Q: The target is a bacterial sulfurtransferase of the TusA family.

Target sequence: MSAPDRPGVTRRLDTRGSYCPRPVIDTDKAMRELAAGEVLEVLADDIGVKLDLPAWCRAHRQRLLAVEEEGRLIRVLIMKVGDSP

Starting minibinder: SKSEEAEYFRRLFEIMMKAAAGNPELKRKYLKHFKKEVRRYMKANPDNPELRKILEEFLKELEKL

In silico complex, binder last:
Amino acid sequence: MSAPDRPGVTRRLDTRGSYCPRPVIDTDKAMRELAAGEVLEVLADDIGVKLDLPAWCRAHRQRLLAVEEEGRLIRVLIMKVGDSP
Amino acid sequence: SKSEEAEYFRRLFEIMMKAAAGNPELKRKYLKHFKKEVRRYMKANPDNPELRKILEEFLKELEKL
Repeated sequence: MSAPDRPGVTRRLDTRGSYCPRPVIDTDKAMRELAAGEVLEVLADDIGVKLDLPAWCRAHRQRLLAVEEEGRLIRVLIMKVGDSP
Repeated sequence: SKSEEAEYFRRLFEIMMKAAAGNPELKRKYLKHFKKEVRRYMKANPDNPELRKILEEFLKELEKL
């Protein structure tokens, strides 16, 4: 089961209260600061993030670990890829 | 801030087109989504005519694609 085995979060980015294009731009900045293997958790309440962040991951070849929703909260987990293995 | 927002939209557009590279169907989906987000932003920020003009010109450029 993927949920119990997800890696620990290295950094949490809270973008709730903001909307397009801010959550993606802030995710891009935060991801540039991470090392390979580290995990960013993005919190959002803008529905557009469900398309924007997977697109960002695809464009930058980073690993999308999860997109989870609970009420209006959207939680996206992204692993930095590039220096491993 | 106002010109900064226009720059952020251009960066998002570049991200989405890169993500859809080599996939025409995905490109159409992302382009449609991006235009909707720009229009939603302009509707939510009606008191910024300079930014609105910049974003409207951007939308016109996108119609040529």

A: Every structure and every effect on binding discussed here is predicted by computer, not measured.

Q: The first step is His33Ser. The binder's His33, in helix 2, rests against target Gly48 and Leu51 and hydrogen-bonds to Asp52. What's the verdict?

A: Unfavourable, with far weaker predicted binding. No reliable bound arrangement emerges, so the new contacts are unknown. Serine is probably too short to supply both the hydrogen bond and the ring's packing. The starting design remains the current lead.

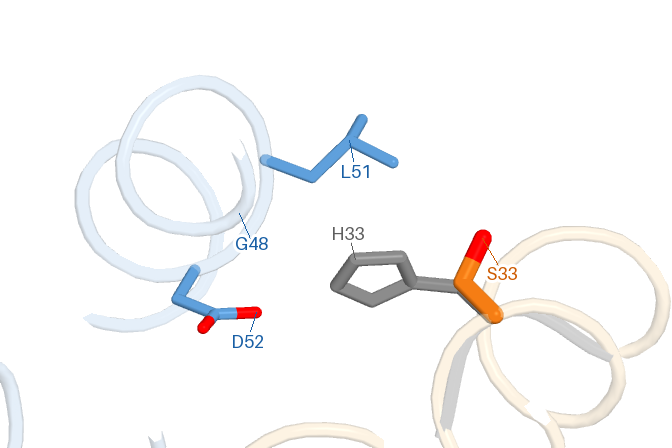
His33Ser overlaid on the earlier complex, with the old side chain gray, the new one orange, and target Gly48, Leu51 and Asp52 blue. These views use one predicted model apiece and draw its polar contacts as dashes; the text counts only contacts that most of the models share.

Q: His33Asn replaces the same histidine, alongside Ala44His at a helix 2 position that only grazes target Tyr19. Does this variant gain or lose affinity?

A: It loses a great deal of predicted affinity, and its placement is uncertain. Asparagine can hydrogen-bond but lacks the ring, which may matter, though the two edits can't be judged separately.

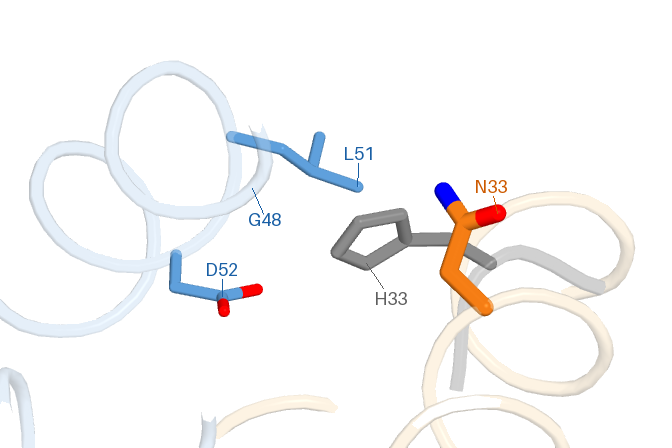
His33Asn beside target Gly48, Leu51 and Asp52.

Q: Next come Glu37Lys and Tyr41Asp in helix 2. Glu37 touches target Cys20, close to the like charges of Asp46 and Asp52, while Tyr41 leans on target Tyr19. Where does the variant land relative to the current lead?

A: Far below it in the prediction. Lys37 still touches target Cys20 but gains no salt bridge, and Asp41 finds no lasting partner. Binder Arg11 also lets go of target Ile25 and Asp28, and binder Lys18 loses its hydrogen bond to target Ala59. Any relief from repulsion seems outweighed by these losses.

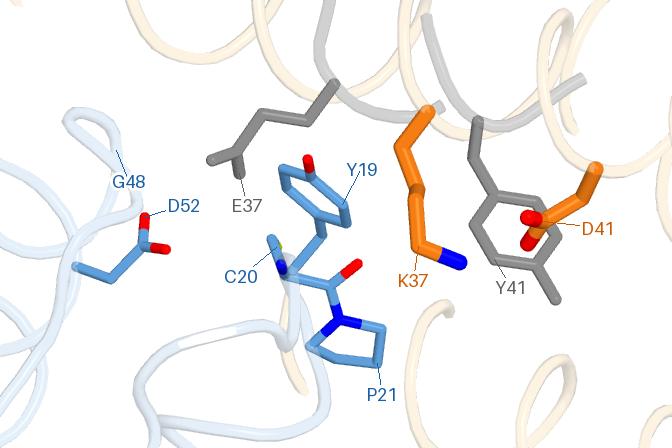
Glu37Lys and Tyr41Asp with target Tyr19, Cys20, Pro21 and Asp52.

Q: In helix 1, Glu5 forms a salt bridge with target Arg22, and Lys18 lies against target Ala59, hydrogen-bonding to its backbone. What's the verdict on Glu5Arg with Lys18Glu?

A: Unfavourable: modelled binding is much weaker, with no dependable structure for the complex. Arg5 would plausibly repel target Arg22, but either charge reversal could be responsible.

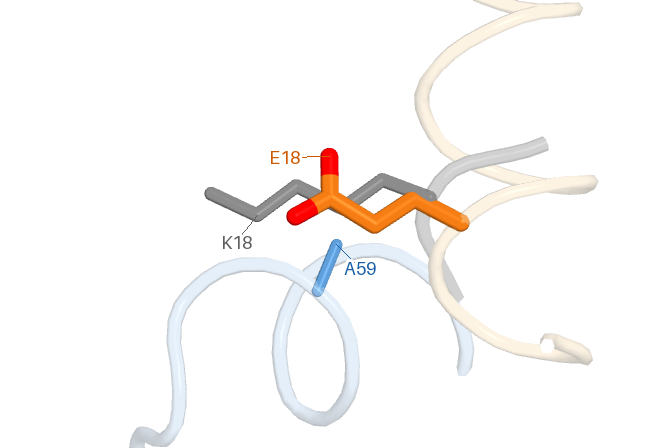
Lys18Glu next to target Ala59.

Q: Ala19, in helix 1, nestles against target Ala55, Arg58 and Ala59, and its backbone hydrogen-bonds to that arginine. Does Ala19Val gain or lose affinity?

A: Neither; predicted affinity is about the same, and the edit isn't kept. Valine touches target Ala55 and Arg58 without the hydrogen bond, and both it and binder Lys18 part from target Ala59. Meanwhile binder Glu4 gains salt bridges to target Arg22 and Lys29, so gains and losses may cancel.

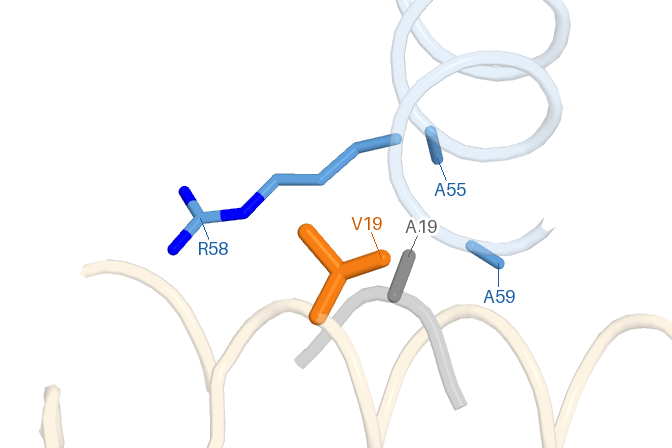
Ala19Val among target Ala55, Arg58 and Ala59.

Q: The binder's Lys29, in helix 2, touches target Leu51, and its loop residue Asn45 hydrogen-bonds to target Tyr19. Where does Lys29Ser with Asn45Ile land?

A: On par in predicted binding, so the current lead stays. Neither new residue holds a contact, while binder Tyr30 now reaches target Leu51. The original contacts look dispensable, or at least replaceable.

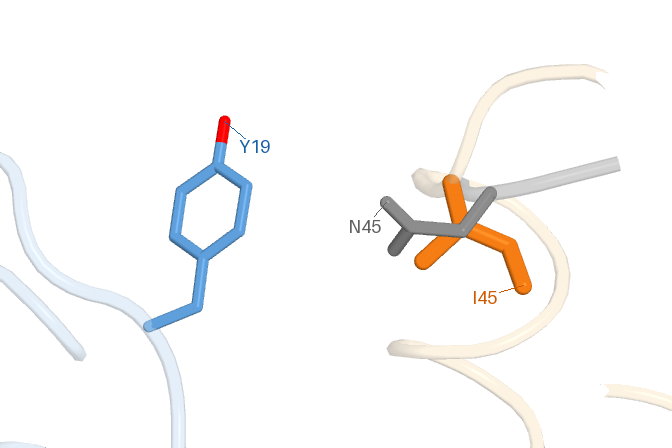
Asn45Ile with target Tyr19.

Q: Phe9, in helix 1, sits against target Cys20 and Pro21, and Tyr30, in helix 2, against target Ala55. What's the verdict on Phe9Gly with Tyr30Leu?

A: Favourable: predicted binding improves, and both edits enter the current lead. Gly9 only brushes target Pro21 and Ile25, while Leu30 covers target Leu51 as well as Ala55. The binder shifts, and its Tyr8 leaves target Pro21 for Asp28 and Lys29, hydrogen-bonding to the aspartate. Binder Arg11 gives up target Ile25 and Asp28. Removing two bulky rings may let the helices settle differently, with leucine suiting a nonpolar patch, but this step can't credit either edit alone.

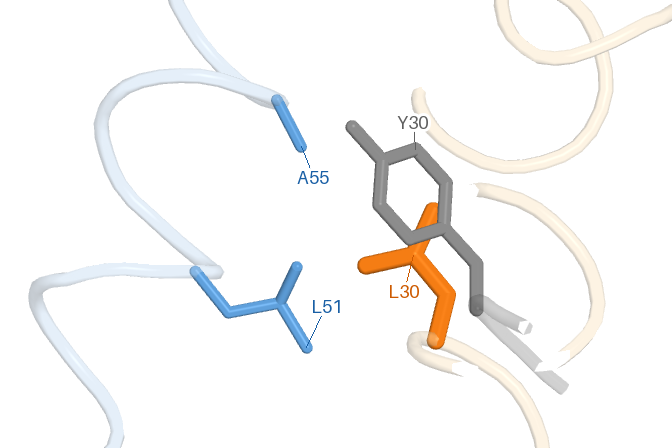
Tyr30Leu beside target Leu51 and Ala55.

Q: In this new lead, Ala20 in helix 1 skims target Arg58, and His33 contacts target Leu51 and Asp52, keeping its hydrogen bond. Does Ala20Met with His33Asp gain or lose affinity?

A: It loses heavily in the prediction, and no trustworthy arrangement is found. Aspartate would face the negative charge of target Asp52, a likely penalty, although the larger methionine may contribute.

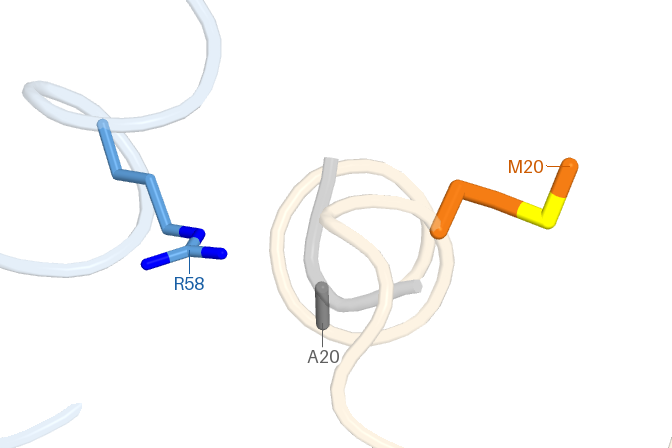
Ala20Met overlaid on the earlier complex, near target Arg58.

Q: Leu12, in helix 1, fits against target Val24, Ile25 and Asp28. Where does Leu12Phe land when paired with His33Arg, opposite target Leu51 and Asp52?

A: Far below the current lead in computed binding. Phe12 meets target Val24, Asp52 and Trp56, while Arg33 touches target Gly48 and forms a salt bridge with Asp52. The binder moves, its Met16 leaving target Trp56 and its Ala19 losing the hydrogen bond to target Arg58. The larger side chains may disturb the fit more than a salt bridge can repay.

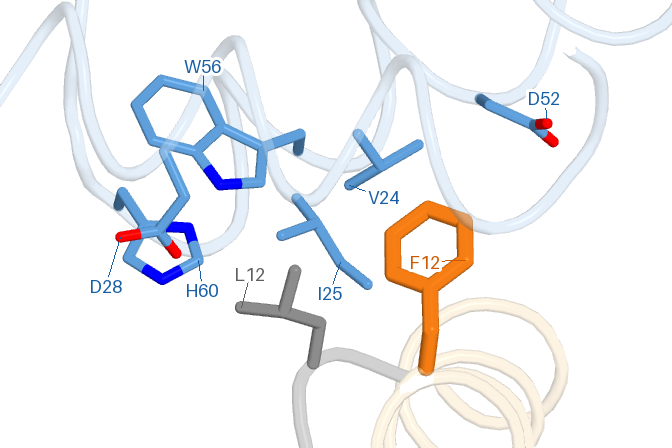
Leu12Phe with target Val24, Ile25, Asp28, Asp52 and Trp56.

Q: Binder Lys29 still lies against target Leu51. What's the verdict on Lys29Leu?

A: Neutral. Predicted binding is essentially unchanged, and lysine stays. Leucine makes the same contact, while binder Tyr41 slips off target Pro21. Together with the earlier serine variant, this suggests a tolerant position.

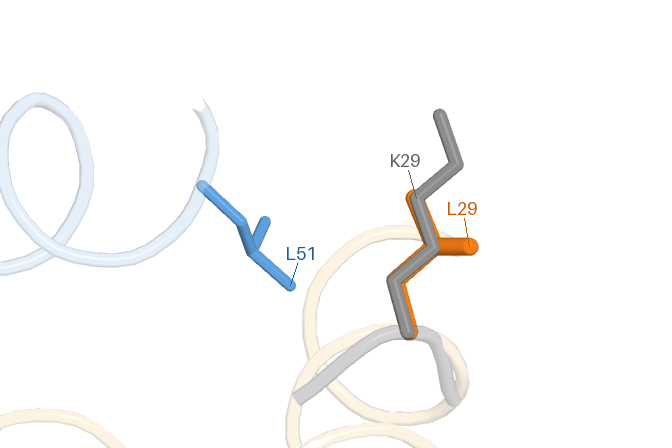
Lys29Leu next to target Leu51.

Q: Tyr8, in helix 1, lies across target Ile25, Asp28 and Lys29 and hydrogen-bonds to the aspartate. Does Tyr8Phe gain or lose affinity?

A: It loses predicted affinity by a wide margin, and the binder can no longer be placed with confidence. Only a hydroxyl is removed, which points to the hydrogen bond with target Asp28 as an anchor.

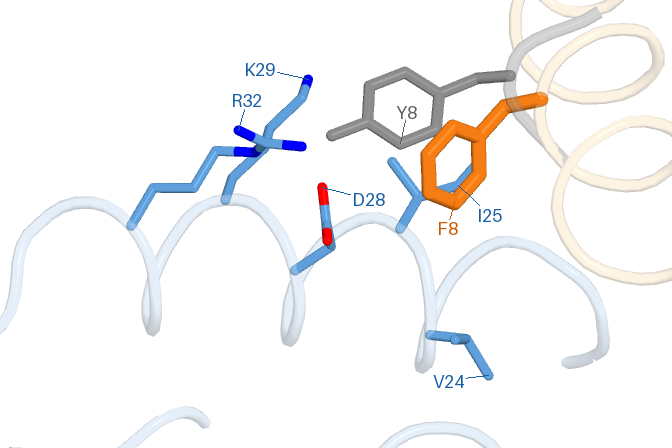
Tyr8Phe with target Val24, Ile25, Asp28, Lys29 and Arg32.

Q: The binder's own Leu51, in helix 3, has no persistent contact with the target. Where does Leu51Val land?

A: Above the current lead in predicted binding, so it's carried forward. Valine has no persistent target contact either, and the contacts don't explain the gain.

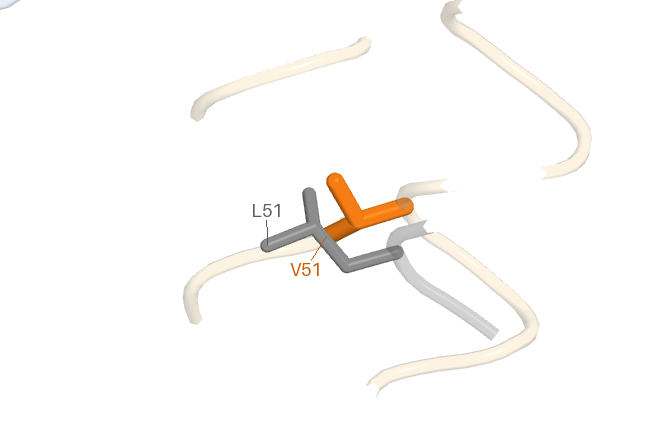
Leu51Val in the binder, with no target residue near enough to show.

Q: Leu30 covers target Leu51 and Ala55. What's the verdict on Leu30Tyr, which restores the starting residue?

A: Unfavourable, with much weaker binding expected. Tyrosine keeps target Leu51 but loses Ala55. The binder shifts, pulling its Tyr8 out of its packing with target Asp28 and Lys29, and its Leu12 off target Ile25. This single edit shows that leucine matters in the current lead, probably because the larger ring changes how the helices sit.

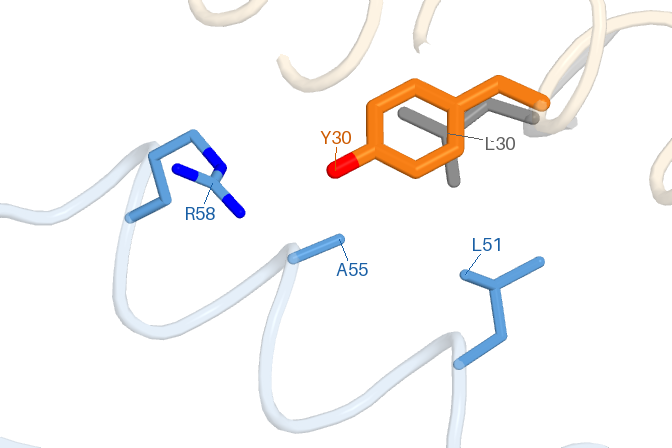
Leu30Tyr among target Leu51, Ala55 and Arg58.

Q: Now Leu30Tyr, at that same patch, comes with Gly9Phe, where glycine just brushes target Pro21 and Ile25. Does the pair gain or lose affinity?

A: It loses predicted affinity, though less severely than Leu30Tyr alone. Phe9 returns to target Cys20 and Pro21, and Tyr30 to target Ala55. Binder Tyr8 moves from target Asp28 and Lys29 back toward Pro21. This resembles the starting arrangement and suggests that binder positions 9 and 30 depend on each other.

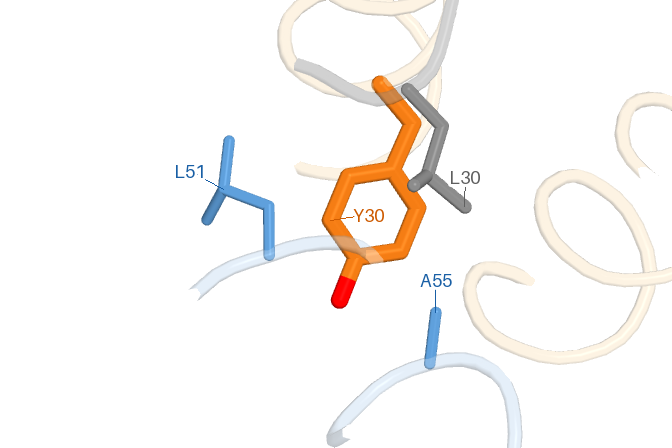
Leu30Tyr with target Leu51 and Ala55.

Q: His33 still rests on target Leu51 and hydrogen-bonds to Asp52. Where does His33Tyr land?

A: Far below the current lead in the prediction, without a reliable bound structure. A ring and a hydrogen-bond donor are apparently not enough. Since smaller, larger and charged replacements all appear in much poorer variants, histidine's particular size and geometry probably matter.

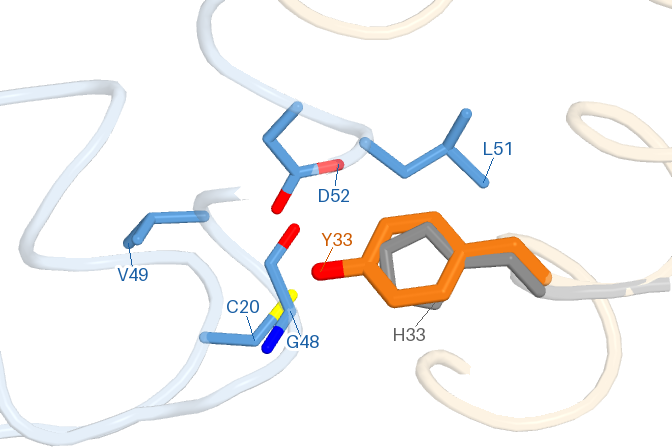
His33Tyr overlaid on the earlier complex, with target Cys20, Gly48, Leu51 and Asp52.

Q: Glu5 lies along target Arg22 and forms a salt bridge with it, while Gly9 lightly touches target Pro21 and Ile25. What's the verdict on Glu5Asp with Gly9Phe?

A: Unfavourable: computed binding is far weaker. Asp5 keeps the salt bridge and Phe9 regains target Cys20 and Pro21, but the binder shifts and its Tyr8 loses the hydrogen bond to target Asp28. Phenylalanine may wedge helix 1 out of position, although the shorter acid could share the blame.

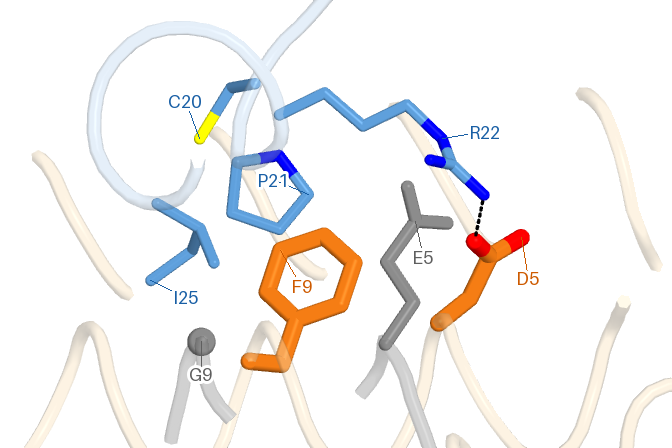
Glu5Asp and Gly9Phe with target Cys20, Pro21, Arg22 and Ile25.

Q: Which design comes out best overall?

A: The one carrying Phe9Gly, Tyr30Leu and Leu51Val. It's predicted to bind far better than the start, with a confidently modelled interface.

Final sequence: SKSEEAEYGRRLFEIMMKAAAGNPELKRKLLKHFKKEVRRYMKANPDNPEVRKILEEFLKELEKL

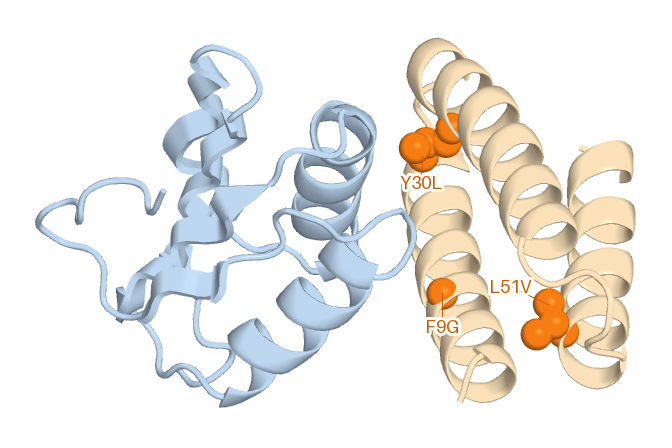
The whole final complex, with the target pale blue, the binder pale orange, and Phe9Gly, Tyr30Leu and Leu51Val marked by orange spheres.

Q: So what does this target want from a binder?

A: The predictions favour well-placed hydrogen bonds to its aspartates: tyrosine at binder position 8 for target Asp28, and histidine at 33 for target Asp52. They also favour a nonpolar leucine at 30 against target Leu51 and Ala55. Single edits support each of these choices. Leu30 does best alongside a tiny residue, glycine, at 9, and valine at binder position 51 helps without steadily touching the target.

In the modelled complex, binder Leu12, Phe13 and Met16 add nonpolar contacts with target Val24, Cys20 and Trp56 respectively, and binder Glu5 pairs with target Arg22, though none is tested alone. Binder positions 19 and 29 tolerate the replacements tried.

The predictions argue against removing the Tyr8 hydroxyl, replacing His33, or returning large rings to positions 9 and 30. The variants with charge reversals also fare poorly, and a new salt bridge doesn't appear to compensate for unseating the helices.